Interviewer: An exposed phenylalanine sits on a strand of our target, a bacterial BrnT family toxin, facing a two-helix minibinder.

The target is: MNFEGFEWDNGNKEKNLIKHDVTRDEVEEVFYNKVKYRRANNSRYHLFGQTAAGRCLFVVFEFKSTLVRVISARDMTQKERRYYDQK

The starting binder is: LEEIRTVIRQINRLIELFGDIADDGAKQGDKEMETDARRRVNRNLRNLARFERMLAEAEAEAAAQ

Modelled complex:
């Protein structure tokens, strides 16, 4: 069952899977769970959160038209994990 | 039936997240941040309304059984 919240195409879907072994489902799950975020440069956002299975991901996204476009998604570094675990 | 409830929970979490981002944009005077995030809140409110109608119809059908 699907609602239109995210923009995916071969460019961002295949790159995140191939480069970082992160699936579309894993990325979307981060948005549905508890997250920390901050505004980054160039109208992009950094998102720190976990998948349903507990995998800690760092996600870069932007707002495009009426949807969310994920630019990249990867495992957190140790420094990012410490930031996510704070307060 | 539970599938519809799961989607509704997901939509509500997006509304919460993007609402928080929009509020931060307003507090910072960042019109682009506020406007962009508010558009996603509004899209997700429309999605929510659609799935809530689907849930109500499914619940009514189950109750008639």
């Amino acid at each position: 069952m699907n609602f239109e919240g995210f923009e995916w195409d071969n460019g961002n879907k295949e790159k995140n899977l191939i480069k970082h072994d992160v699936t579309r489902d894993e990325v979307e799950e981060v948005f549905y769970n508890k997250v920390k975020y901050r505004r980054a440069n160039n109208s992009r956002y950094h998102l720190f959160g976990q998948t349903a299975a507990g995998r800690c991901l760092f996600v870069v996204f932007e707002f495009k038209s009426t949807l969310v476009r994920v630019i990249s998604a990867r495992d957190m570094t140790q420094k990012e994990r410490r930031y996510y675990d704070q307060k | 039936l539970e599938e519809i409830r799961t989607v509704i929970r997901q939509i509500n979490r997006l509304i919460e997240l993007f609402g928080d981002i929009a509020d931060d944009g307003a507090k910072q005077g960042d019109k682009e941040m506020e406007t962009d995030a508010r558009r996603r809140v509004n899209r997700n409110l429309r999605n929510l309304a659609r799935f809530e109608r689907m849930l109500a119809e499914a619940e009514a059908e189950a109750a008639a059984q």

How should I read your answers?

Designer: Every structure and binding change here is a computed prediction, not an observation. That phenylalanine is the target's Phe63. All substitutions are in the binder, and each trial builds on the reference, the best design so far.

Interviewer: I can only afford variants predicted to bind better. Does Ile21Met+Arg40Tyr qualify?

Designer: It does, and becomes the reference. In helix 2, Arg40 hydrogen-bonds to the target backbone at Lys64, Ser65 and Leu67. Tyr40 bonds to target Gly5 instead and extends its packing from Phe63 and Thr66 to Leu67 and Val68. In helix 1, Met21 keeps target Tyr37 and Phe63 but leaves Tyr45. The ring plausibly covers nonpolar surface better, though either substitution could be responsible.

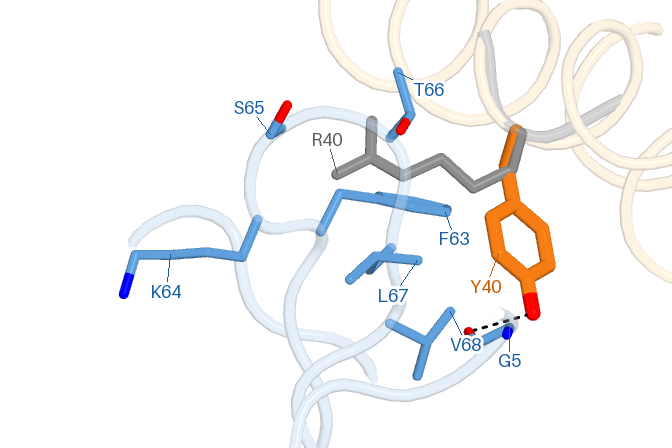
Arg40Tyr near target Gly5, Phe63 and Val68, with the old side chain gray, the new orange and target residues blue. The close-ups each come from a single predicted structure, whose polar contacts are dashed; the text goes by what most predictions agree on, which may be fewer bonds.

Interviewer: Would switching to Gln10Glu+Ile11Arg improve our hit?

Designer: No, it's a predicted setback. Both helix 1 positions stop packing on target Phe3, and Arg11 bonds to the backbone of Phe3 and Glu4 instead. Those bonds may not repay the cost of shielding a charge from water.

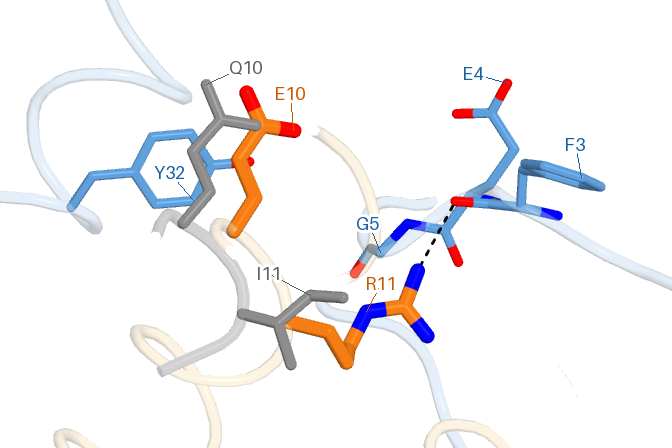
Gln10Glu+Ile11Arg beside target Phe3, Glu4 and Tyr32.

Interviewer: Is Leu17Phe+Glu32Ser+Asp36Gln expected to increase affinity?

Designer: No real change is expected. Phe17 keeps target Val35 and Tyr37 and adds Leu47, while Gln36 stays on target Phe63. Ser32 loses the salt bridge to target Arg39, so a gain and a loss may cancel.

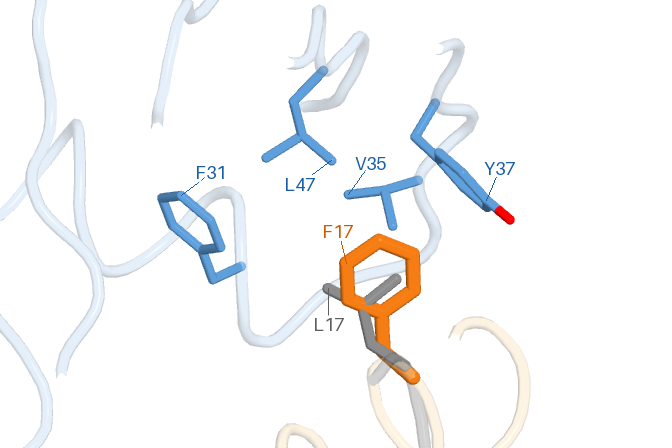
Leu17Phe near target Val35, Tyr37 and Leu47.

Interviewer: Does Leu17Gln+Phe18Asn earn a place in my budget?

Designer: No, predicted binding falls. Phe18 normally nestles among target Phe31, Phe61, Phe63 and Val68. With two amides here, the binder shifts pose: Gln17 finds no lasting partner and Asn18 bonds to target Arg81. The original patch probably needs hydrophobic partners.

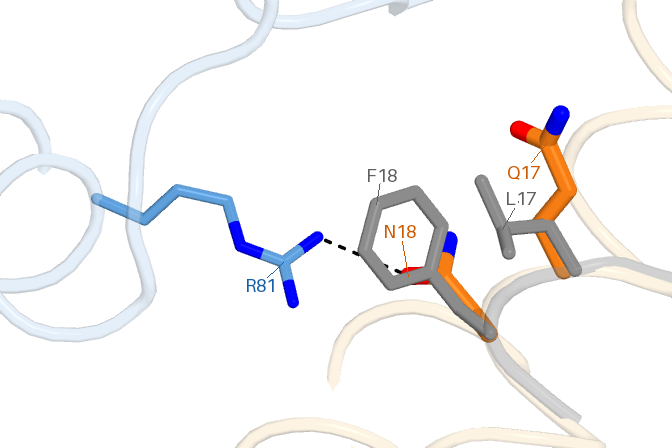
Leu17Gln+Phe18Asn with target Arg81, the old binder overlaid on the new pose.

Interviewer: Would Glu3Lys+Tyr40Arg+Arg43Asp be an upgrade?

Designer: It's a step back in the model. Arg40 gives up the tyrosine's contacts with target Gly5, Leu67 and Val68. Asp43 loses the salt bridge to target Glu4 and may repel it. Position 3 only grazes the target either way, so I suspect the other two.

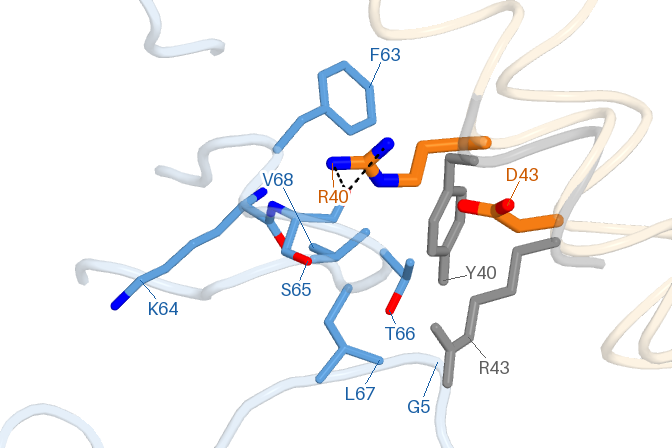
Tyr40Arg+Arg43Asp near target Gly5, Thr66, Leu67 and Val68.

Interviewer: Should we expect higher affinity from Ile11Trp+Phe18Met?

Designer: No, lower. Trp11 rests on target Phe3, as isoleucine does. Met18 keeps the three target phenylalanines but loses Val68, so a flexible chain may fill this hollow less well than a ring.

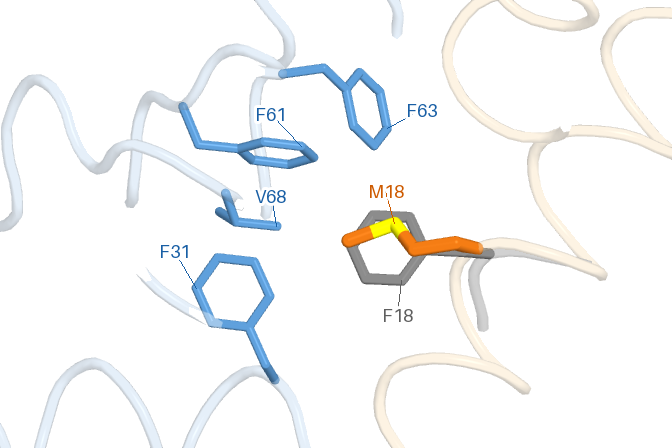
Phe18Met among target Phe31, Phe61, Phe63 and Val68.

Interviewer: Does Ala37Lys+Asn47Tyr make the cut?

Designer: No, predicted binding drops sharply. In the reference, Ala37 skims target Phe63, and Asn47 touches target Phe3 and bonds to Glu4's backbone. Both replacements are larger, so crowding is plausible, but the model can't place this binder reliably.

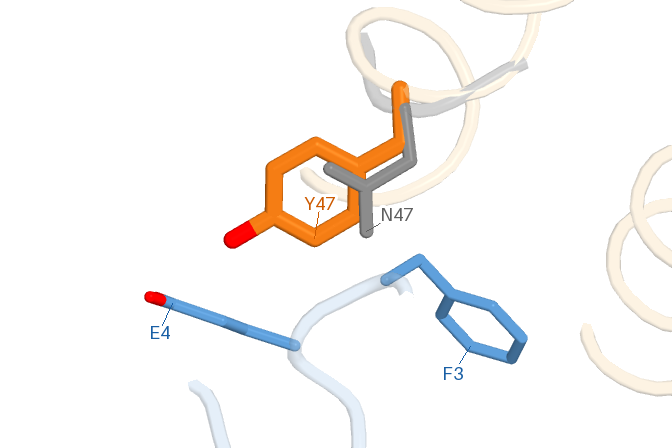
Asn47Tyr near target Phe3 and Glu4, overlaid on the reference pose.

Interviewer: Would we gain by swapping in Asn12Lys+Arg43Gln+Asn47Asp?

Designer: It's a lateral move, as predicted. Position 12 stays off the interface. Gln43 and Asp47 lose their bonds to target Glu4, though Gln43 still packs on Thr66. Those polar links look dispensable, perhaps because water competes for them.

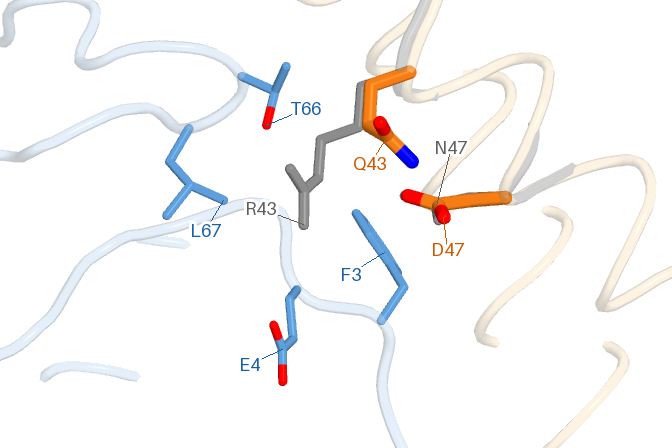
Arg43Gln+Asn47Asp near target Phe3, Glu4 and Thr66.

Interviewer: Is tighter binding expected with Asp24Glu+Glu32Asp?

Designer: No, about the same. Both keep their charge but change length. Glu24 loses the hydrogen bond to target Tyr37, and Asp32 loses the links to target Arg39 and Ser43. These bonds seem to contribute little.

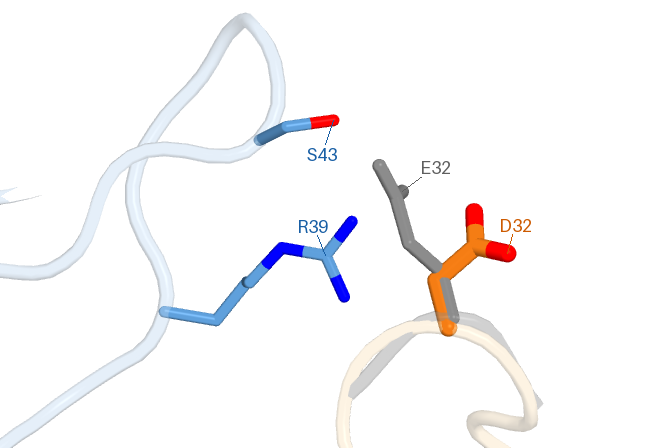
Glu32Asp beside target Arg39 and Ser43.

Interviewer: Is Leu17Tyr+Met21Gln worth paying for?

Designer: No, predicted binding plunges, with no trustworthy pose to inspect. Both original residues pack on target Tyr37, and Met21 also on Phe63. Since an earlier variant tolerates Phe17, I suspect the added polar groups more than ring size.

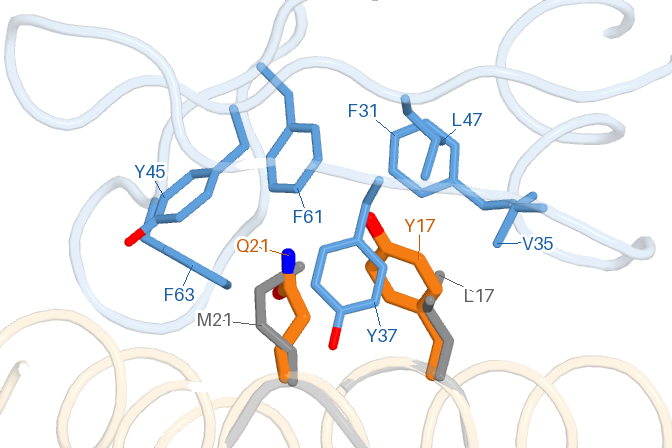
Leu17Tyr+Met21Gln near target Val35, Tyr37 and Phe63, overlaid on the reference pose.

Interviewer: Would Phe18Tyr+Asp30Glu improve on the reference?

Designer: No, the model shows a setback. In the binder's loop, Glu30 keeps the salt bridge to target Arg39. Tyr18, however, retains only Phe63 of its four target partners, suggesting that a hydroxyl fits poorly in that nonpolar hollow.

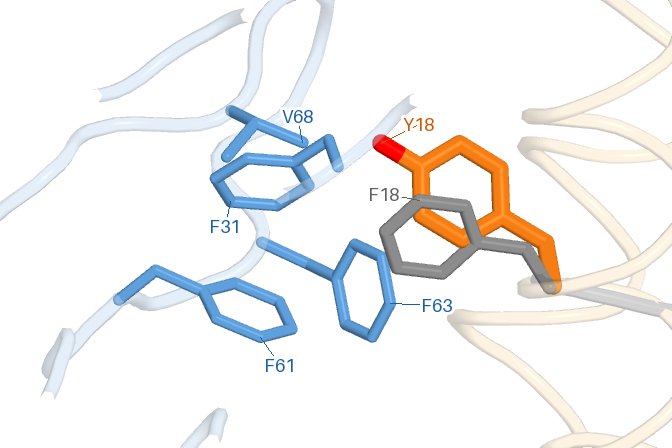
Phe18Tyr among target Phe31, Phe61, Phe63 and Val68.

Interviewer: Is Leu17Ala+Asn44His expected to raise affinity?

Designer: No, a decrease is expected. His44 gains packing on target Phe3, but Ala17 hardly reaches target Val35 and Tyr37. Position 17 probably needs more hydrophobic bulk than a methyl group.

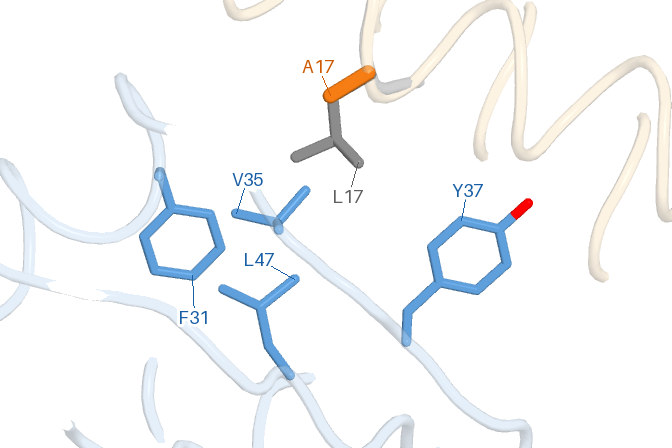
Leu17Ala near target Val35 and Tyr37.

Interviewer: Does Ala37Leu+Phe51Met qualify for funding?

Designer: No, predicted binding goes far down. Leu37 packs on target Tyr45 and Phe63, while binder Met21 loses Phe63, as though displaced. Met51 keeps target Met1 but loses Phe3. Either change could be costly.

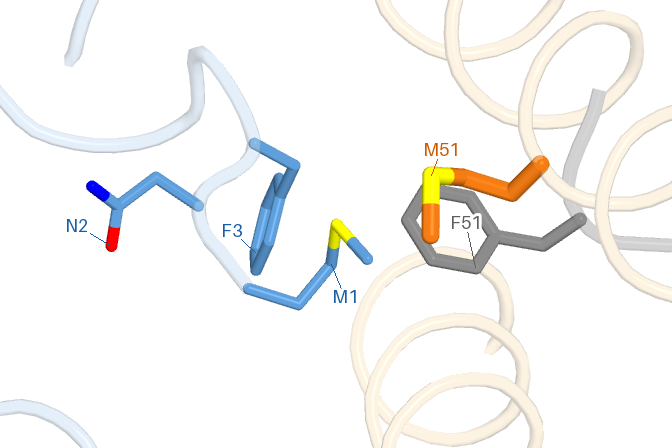
Phe51Met beside target Met1 and Phe3.

Interviewer: Would trading the reference for Gln10Ile+Tyr40Phe help?

Designer: No, it's predicted to hurt. Ile10 leaves target Phe3 and Tyr32 for Glu4. Phe40 keeps most of the ring's packing but loses target Gly5, having no hydroxyl to bond with. The two effects can't be separated.

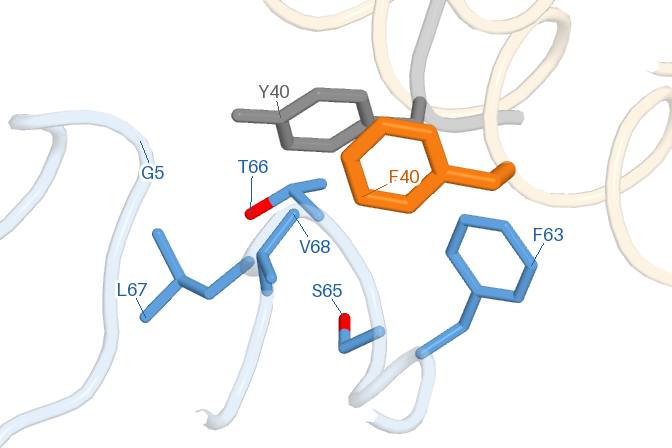
Tyr40Phe near target Gly5, Phe63 and Val68.

Interviewer: Do you expect an affinity gain from Gln10Ile+Phe18Tyr?

Designer: No, a loss. Here Ile10 keeps target Phe3 and Tyr32 and adds Met1. Tyr18 again holds only target Phe63, and binder Tyr40 again loses target Gly5. The repetition strengthens the case against a hydroxyl at 18.

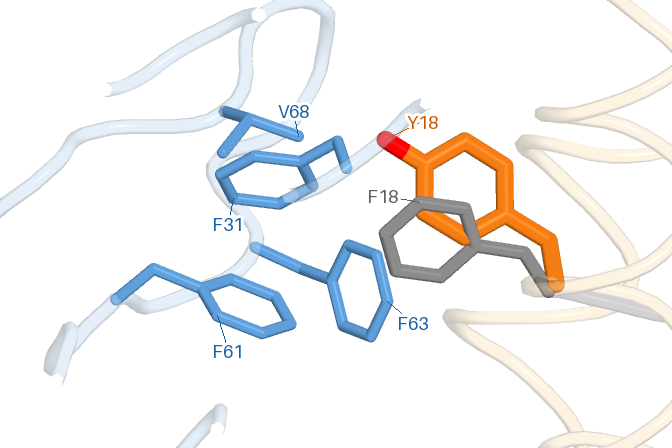
Phe18Tyr with target Phe31, Phe61, Phe63 and Val68.

Interviewer: Can I justify spending on Glu32His+Ala37Tyr?

Designer: No, predicted binding falls steeply. His32 loses target Arg39 and Ser43, but other variants tolerate losing those bonds. The new tyrosine packs on target Tyr45 and Phe63, and binder Met21 again loses Phe63. Every enlargement of Ala37 accompanies a large drop, which points to crowding.

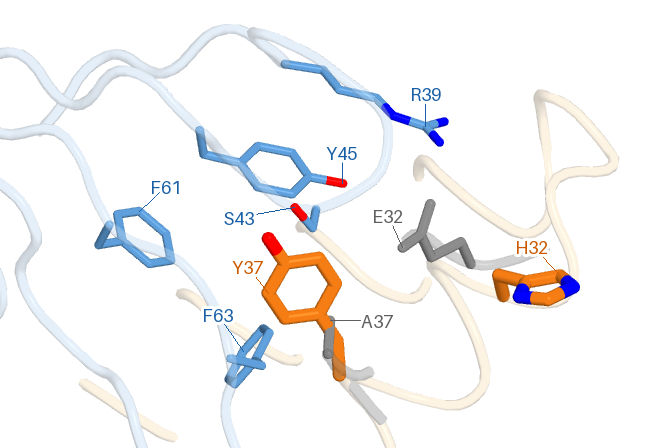
Glu32His+Ala37Tyr near target Arg39, Tyr45 and Phe63.

Interviewer: Would swapping to Gln10Arg+Ile11Leu+Asp36Gly improve our hit?

Designer: Yes, it's a predicted improvement and the new reference. Arg10 keeps target Tyr32 and forms a salt bridge with Glu4, while Leu11 moves from target Phe3 to Glu4. Gly36 withdraws an acid from beside target Phe63. Charge pairing and less buried charge could both help, but no substitution is isolated.

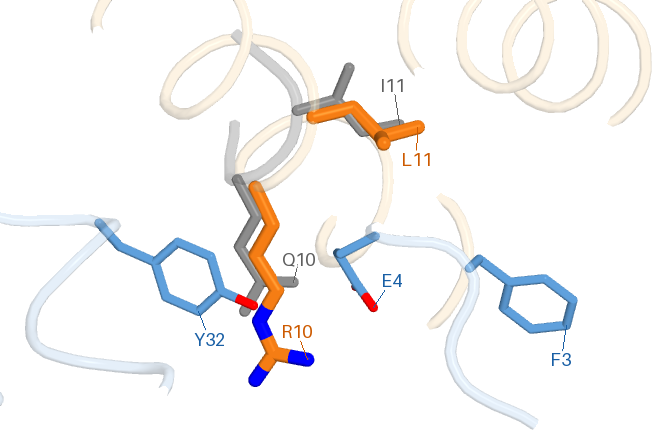
Gln10Arg+Ile11Leu beside target Phe3, Glu4 and Tyr32.

Interviewer: Which design is best overall?

Designer: The one carrying Gln10Arg+Ile11Leu+Ile21Met+Asp36Gly+Arg40Tyr. It has a confidently modelled interface and is predicted to bind far better than the start.

Its sequence is: LEEIRTVIRRLNRLIELFGDMADDGAKQGDKEMETGARRYVNRNLRNLARFERMLAEAEAEAAAQ

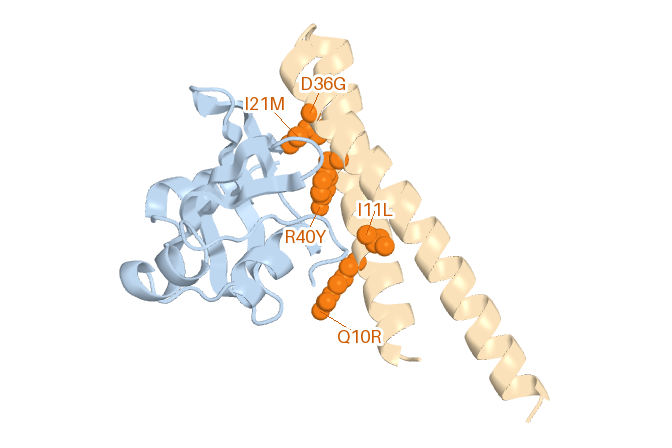
The final complex, with the target pale blue, the binder pale orange and substituted side chains as orange spheres.

Interviewer: So what does this target want?

Designer: The predictions favor hydrophobic cover for its aromatic face. That means binder Phe18 against target Phe31, Phe61, Phe63 and Val68, with leucine or phenylalanine at 17 and methionine at 21 along target Tyr37. Binder Tyr40 offers both a ring for packing and a hydroxyl for the target backbone. Arg10 and Leu11 suit the surface around target Glu4, and Phe51 covers target Phe3.

The polar contacts from binder positions 24, 32, 43 and 47 look negotiable. Though every trial combines substitutions, the predictions favor keeping binder position 37 small, avoiding polar groups at 17, 18 and 21, and not shrinking 17 to alanine.